Researcher: The target is ribosomal protein L19 from Chlorophyta, possibly just one domain. The site spans its N-terminal helix, the following loop and its C-terminal stretch.

The target sequence is MSLALLVKDIEDRQLKEGLPEVKVGDTVKLNVFFPGAKDKTSKSKKRTQAYTGTIVAKRGAGVNTTITVRRVSRGVGVERIFPLHSPELESITLV

The starting nanobody, numbered sequentially along its chain, is DVQLVESGGGLVQAGGSLRVSCAASGRTSSINIMGWFRQAPGKEREFVAAILWRNGGTYYADSVKGRFTISRDSAKNTVYLQMNSLKPEDTAVYYCAAIQLTFFPVRRGVDAEVYWGQGTQVTVSS

Predicted structure:
């Protein structure tokens, strides 16, 4: 088994294994598509914005799973809820 | 980033046992998988064993099943490979790997970033 085959096995098992495995207390980096930056008639690249913060809540199961991610911006705490399978969410990485 | 330090390699007679360990430091909360690969002289690096960090699921190459056991101590961020019934063909440099995954939920993709240790030599004499 090569590294590529291991990664492919994880891709195939993603929902069955409960991946990504994230828990309250984890710090995650989310790449989120900009609101209103959609242009389906042009070949321009879609832009993403990084949102890095700590998971303070996890709710739901399977495709309905949401996480609440808290970060501090300019000394103010903000929280944002992300459905893990939302079309706005490009990627998620534990950090 | 993630830094990996292997230890425990050495010279052992065929039929013997050896345990190698790998301690991770740095951004260890980002690690999804830890594992072991090995490279004998003149051969490509090959997979030996891996453990999913959060759920403990294990994977083994067929050539080592039943002889090698991968385990973890999550409090120490350390992975172990217990190697029993060693054969001369197990002689290699053993590399620790830490793998960080990026999940793309909509397209159901996964990308991997791999951090490698410097390796530890295991030599099995006949």
């Amino acid at each position: 088994m090569s590294l590529a085959l291991l990664v492919k096995d994880i891709e195939d098992r993603q929902l069955k294994e409960g991946l990504p495995e994230v828990k309250v207390g984890d710090t995650v980096k989310l790449n989120v598509f900009f609101p209103g930056a959609k242009d389906k008639t042009s070949k321009s690249k879609k832009r993403t914005q990084a949102y890095t913060g700590t998971i303070v809540a996890k709710r739901g199961a399977g495709v309905n799973t949401t996480i609440t991610v808290r970060r501090v911006s300019r000394g103010v705490g903000v929280e944002r809820i992300f459905p893990l399978h939302s079309p706005e969410l490009e990627s998620i990485t534990l950090v | 980033d993630v830094q990996l330090v292997e230890s425990g390699g050495g010279l052992v007679q065929a039929g013997g046992s050896l345990r190698v360990s790998c301690a991770a430091s740095g951004r260890t909360s980002s690690i999804n998988i830890m594992g072991w690969f090995r490279q004998a002289p003149g051969k490509e690096r090959e997979f030996v064993a891996a453990i999913l960090w959060r759920n403990g699921g294990t994977y083994y190459a067929d050539s080592v099943k039943g002889r090698f056991t991968i385990s973890r101590d999550s409090a120490k961020n350390t992975v172990y490979l217990q190697m029993n019934s060693l054969k001369p063909e197990d002689t290699a440099v053993y590399y620790c790997a830490a793998i960080q995954l990026t999940f793309f939920p909509v397209r159901r993709g996964v990308d991997a970033e791999v951090y490698w240790g410097q390796g530890t030599q295991v030599t099995v004499s006949s």

Modeller: All structures here are computed, and each change's effect is inferred from prediction rather than measured. Each candidate is compared with the parent, the best design so far.

Researcher: Binder Ser29 hydrogen-bonds to the backbone of target Val95. In CDR3, Phe103 rests against target Gln14, Leu19 and Pro20 and pairs backbones with Ile92. Is Ser29Tyr with Phe103Gln predicted to out-bind the parent?

Modeller: No, it falls far short, with no reliable pose. Glutamine may suit that largely nonpolar patch poorly, though tyrosine's bulk could also matter.

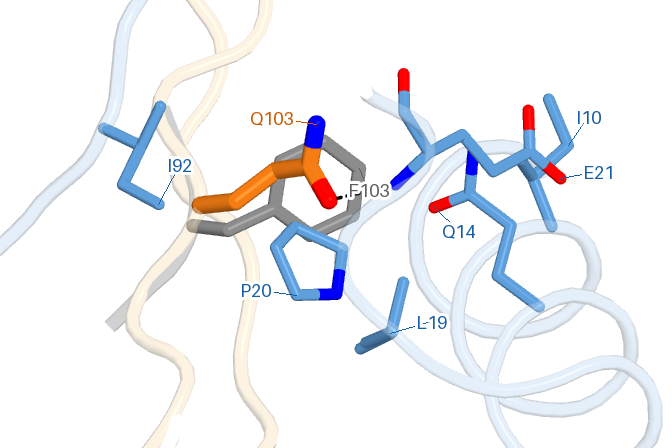
Phe103Gln near target Gln14, Leu19, Pro20 and Ile92, with the old side chain gray, the new one orange and target residues blue. These views use one predicted model apiece and draw its polar contacts as dashes; the text follows the consensus of the predictions, so the two can differ.

Researcher: Binder Leu101 touches target Ile10, and Pro105 touches target Leu84 and His85. After Leu101Gly and Pro105Trp, is predicted binding more or less avid?

Modeller: Far less avid, it seems, and the placement is uncertain. Both changes could loosen CDR3, since glycine adds flexibility and proline's restraint disappears.

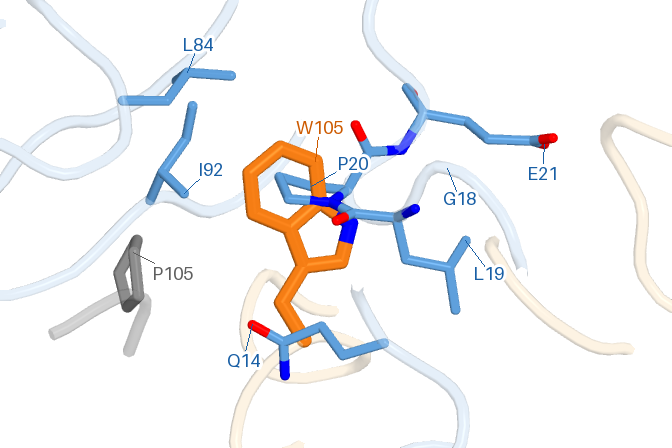
Pro105Trp, laid onto the parent's pose, near target Leu19, Pro20 and Leu84.

Researcher: In CDR2, Arg54 forms a salt bridge with target Asp26 and hydrogen-bonds to Glu21's backbone. Binder Asn55 grazes target Glu17 and Glu21. How does Arg54Trp with Asn55Lys compare in predicted affinity?

Modeller: It falls well below the parent, without a dependable pose. Tryptophan cannot form the salt bridge, which may contribute.

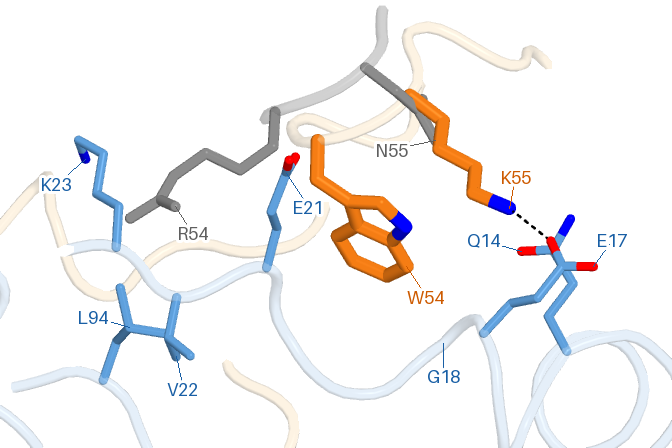
Arg54Trp and Asn55Lys near target Glu17, Glu21 and Lys23.

Researcher: Binder Tyr59 touches target Met1 and Leu6 and hydrogen-bonds to Asp9 and Arg13. Binder Gln100 touches target Thr93 and bonds to Leu94's backbone. With Tyr59Phe and Gln100Asn, would the modelled complex be more or less stable?

Modeller: More stable, so this becomes the parent. Phe59 lies against target Leu6, Asp9 and Arg13, while the shorter Asn100 keeps the Leu94 bond. The helix may need a ring more than a hydroxyl, but either change could explain the gain.

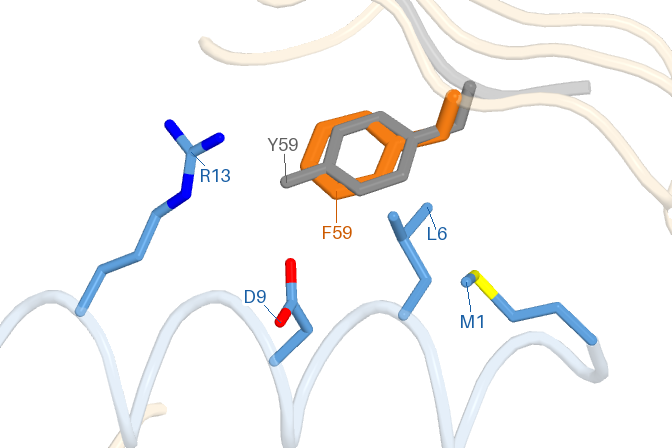
Tyr59Phe near target Leu6, Asp9 and Arg13.

Researcher: With Phe59 on that helix, binder Pro105 now touches target Leu89. Might Phe59Tyr with Pro105Ala be expected to bind more poorly?

Modeller: Yes, much poorer binding is expected, with no trustworthy pose. The starting design accommodates tyrosine, so suspicion falls on losing proline's rigidity.

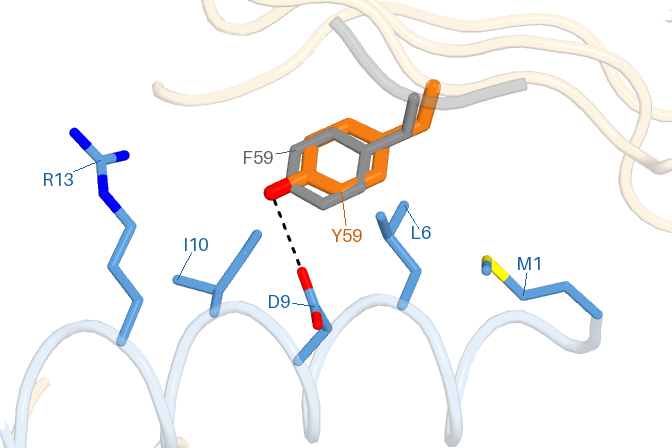
Phe59Tyr near target Leu6, Asp9 and Arg13.

Researcher: Binder Phe103 now contacts target Ile10, Gln14 and Pro20, while Gly109 skims target Glu11 and Gln14. Are Phe103Leu and Gly109Ala likely to reinforce the interaction?

Modeller: No, they are predicted to undermine it. Leu103 keeps Pro20 and the Ile92 backbone bond but loses Ile10 and Gln14, perhaps being too small to span them. Ala109 only brushes Glu11, and Phe59 loses target Asp9.

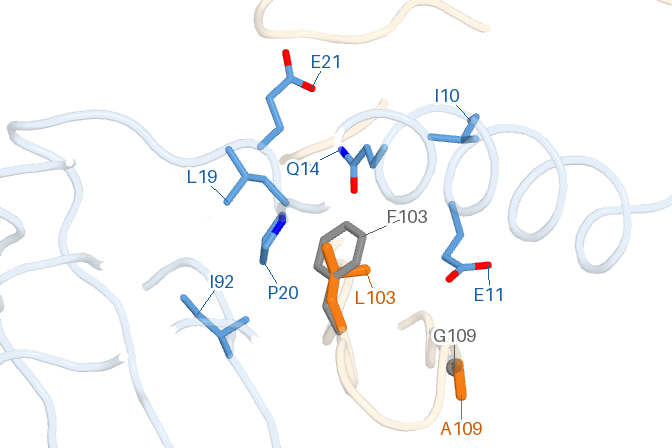
Phe103Leu and Gly109Ala near target Ile10, Glu11, Gln14 and Pro20.

Researcher: Binder Arg27 hardly reaches target Val95, and Phe59 covers target Leu6, Asp9 and Arg13. Can Arg27Tyr with Phe59Arg out-bind the parent in the prediction?

Modeller: No, it falls far short. Tyr27 makes no lasting contact, and Asn100 loses its bond to target Leu94. Arg59 gains a salt bridge with Asp9 but approaches Arg13, where repulsion may offset that.

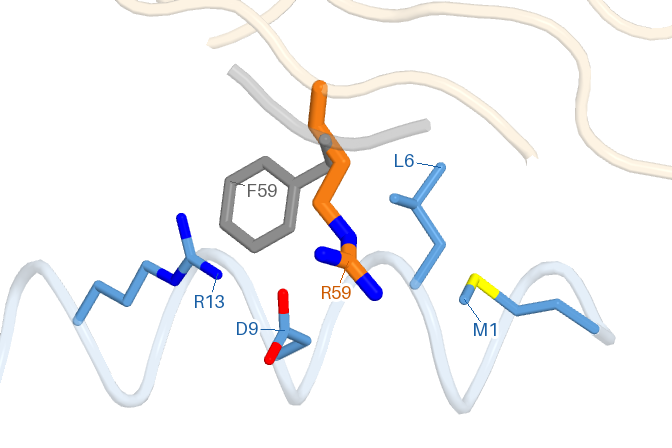
Phe59Arg near target Leu6, Asp9 and Arg13.

Researcher: Binder Phe59 and Phe103 meet the target around Leu6 and Pro20, respectively. After Phe59Trp and Phe103Asn, is modelled binding more or less avid?

Modeller: Much less avid, apparently, and no clear pose emerges. Tryptophan may crowd the helix, and asparagine offers little nonpolar surface.

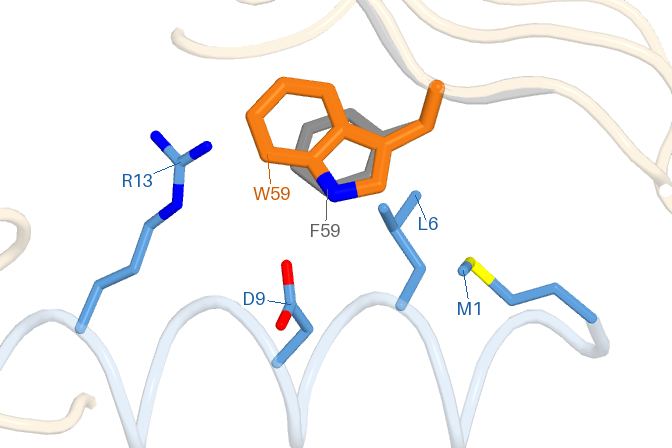
Phe59Trp, laid onto the parent's pose, near target Leu6, Asp9 and Arg13.

Researcher: Binder Phe104 lies over target Glu90 and Ser91, and Val114 touches target Leu3. How does Phe104Leu with Val114Trp compare in expected affinity?

Modeller: It trails the parent badly, with no settled placement. A flat ring may cover the strand better, or tryptophan may not fit beside Leu3.

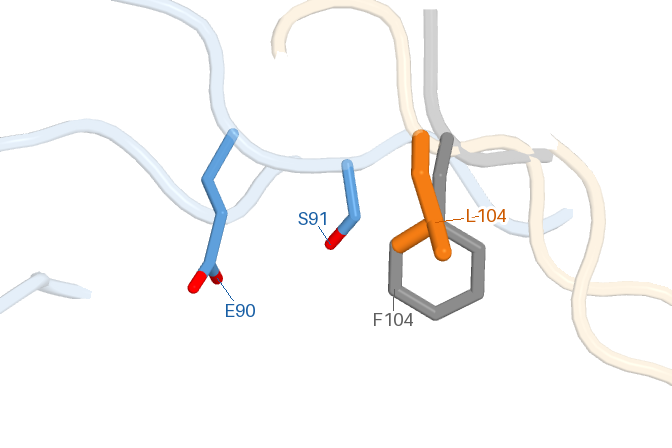
Phe104Leu near target Glu90 and Ser91.

Researcher: Binder Thr102 hydrogen-bonds to target Thr93, and Gly109 sits lightly by target Glu11. With Thr102Val and Gly109His, would the computed complex be more or less stable?

Modeller: Less stable. Lacking a hydroxyl, Val102 merely touches Thr93. His109 bonds to Glu11 and Leu101's backbone to Thr93, but Asn100's bond and some Arg54 and Phe59 packing disappear. The losses seem to outweigh the gains.

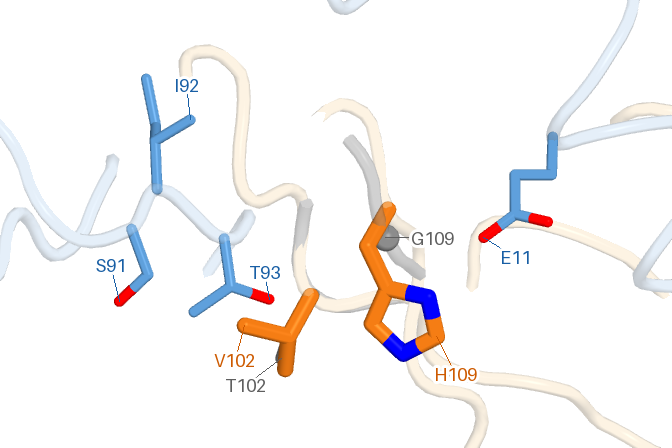
Thr102Val and Gly109His near target Glu11 and Thr93.

Researcher: Binder Ser30 touches target Val95, and Phe103 pairs backbones with target Ile92. Might Ser30Gly with Phe103Pro be expected to bind more poorly?

Modeller: Yes, far poorer binding is expected, and the pose is unresolved. Proline lacks both the aromatic ring and a backbone NH, so it could disrupt packing and pairing together.

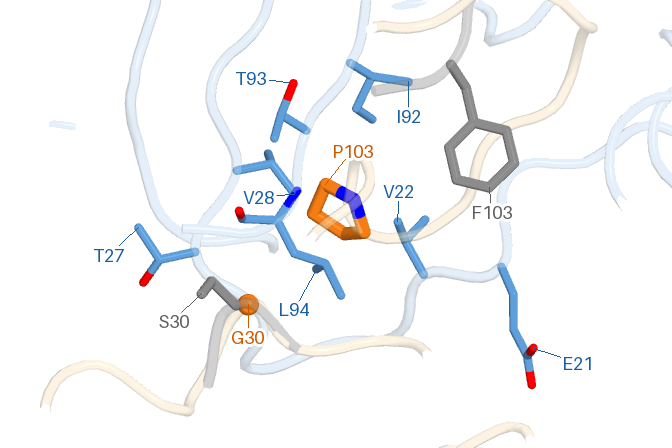
Phe103Pro and Ser30Gly, laid onto the parent's pose, with target Ile92, Thr93 and Leu94.

Researcher: Binder Ser29 bonds to target Val95, while Asn55 grazes target Glu21. Are Ser29Ile and Asn55Thr likely to reinforce the interaction?

Modeller: No, they are predicted to undermine it severely, leaving no credible pose. Isoleucine cannot make serine's bond, but such sparse contacts hardly explain so large a drop.

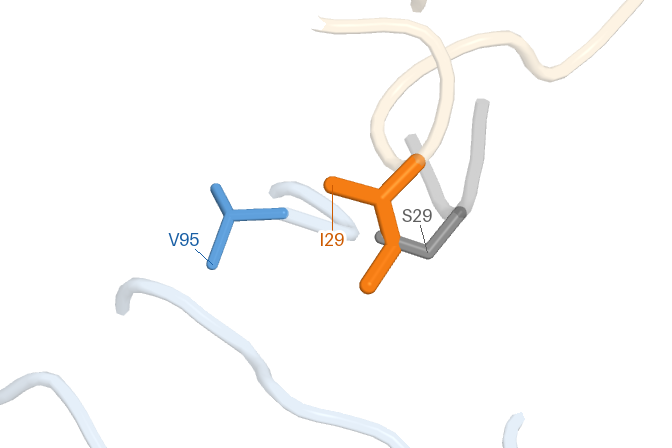
Ser29Ile near target Val95.

Researcher: Binder Leu101 now lightly touches target Ile10 and Ile92 through Leu94, and Phe103 contacts target Ile10, Gln14 and Pro20. Is Leu101Glu with Phe103Leu predicted to out-bind the parent?

Modeller: No, it falls far short and cannot be placed reliably. The earlier Leu103 candidate keeps its pose, so a charge among nonpolar residues probably adds harm.

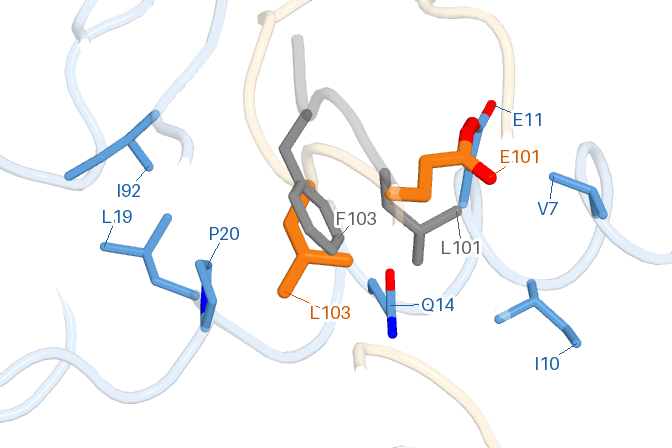
Phe103Leu and Leu101Glu near target Ile10, Pro20 and Ile92.

Researcher: In CDR1, Ser30 touches target Val95 and Ile33 touches target Ile10. After Ser30Gly and Ile33Phe, is predicted binding more or less avid?

Modeller: Less avid, it seems. Phe33 adds target Leu6, and Arg54 and Pro105 gain contacts, but Gly30 only skims Val95 and Phe59 loses Asp9. These mixed shifts offer no clear explanation.

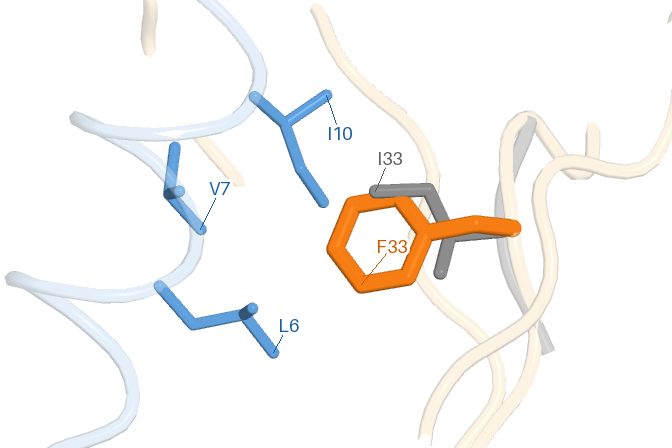
Ile33Phe near target Leu6, Val7 and Ile10.

Researcher: In CDR3, Val106 touches target Pro87 and Arg108 touches target Leu15. How does Val106Ala with Arg108Phe compare in predicted affinity?

Modeller: It outperforms the parent and replaces it. Phe108 nestles against target Gln14, Leu15 and His85, its backbone bonding to Gln14, while Ala106 only brushes Pro87. CDR2 gains contacts with target Arg13, Glu17 and Lys23, although Ser29 loses its bond and Phe103 leaves Gln14. The ring plausibly bridges helix and loop, but alanine may share the credit.

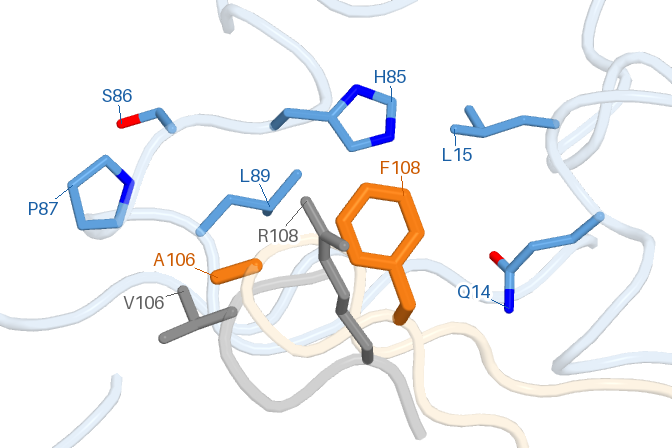
Arg108Phe and Val106Ala near target Gln14, Leu15, His85 and Pro87.

Researcher: Binder Ile99 grazes target Leu3 and Leu6, and Pro105 sits on target Leu84 and His85. With Ile99Leu and Pro105Ile, would the modelled complex be more or less stable?

Modeller: Far less stable. Leu99 packs against Leu3, and Ile105 touches His85 and Leu89 and pairs backbones with Glu90. However, binder Leu52 and Asn55 lose their hold on target Glu17. Removing proline may reshape CDR3 and shift the binder.

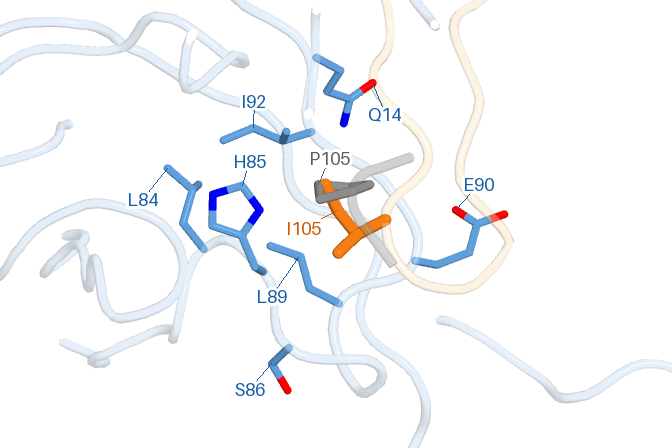
Pro105Ile near target Leu84, His85, Leu89 and Glu90.

Researcher: Which design is best overall?

Modeller: The one carrying Tyr59Phe, Gln100Asn, Val106Ala and Arg108Phe, predicted to bind far better than the start, with a confidently modelled interface.

Its sequence is DVQLVESGGGLVQAGGSLRVSCAASGRTSSINIMGWFRQAPGKEREFVAAILWRNGGTFYADSVKGRFTISRDSAKNTVYLQMNSLKPEDTAVYYCAAINLTFFPARFGVDAEVYWGQGTQVTVSS

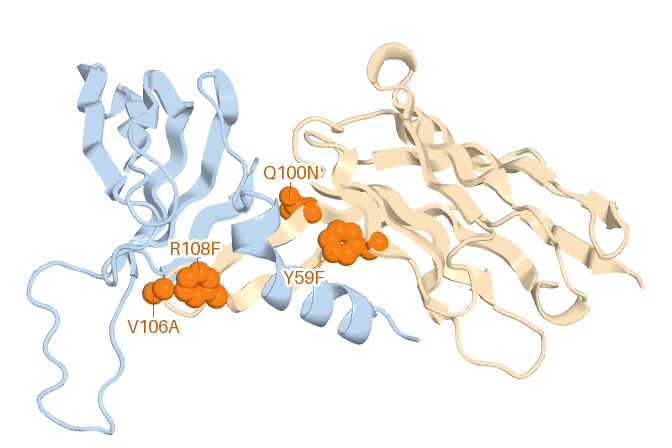
The final complex, with the target pale blue, the binder pale orange and changed side chains as orange spheres.

Researcher: What does this target want from a binder?

Modeller: Changes come in pairs, so individual preferences remain inferences. The predictions favor phenylalanine at binder position 59 against the helix, 103 against target Leu19 and Pro20, 104 over the strand, and 108 between target Leu15 and His85. They favor nonpolar Leu101 by target Ile10, rigid Pro105 and small Ala106. Polar anchors are Asn100 to target Leu94, Thr102 to Thr93 and Arg54 to Asp26.

They disfavor replacing Phe103 or Pro105, arginine or tryptophan at 59, and a charge at 101. New contacts alone are not enough when existing ones are lost elsewhere.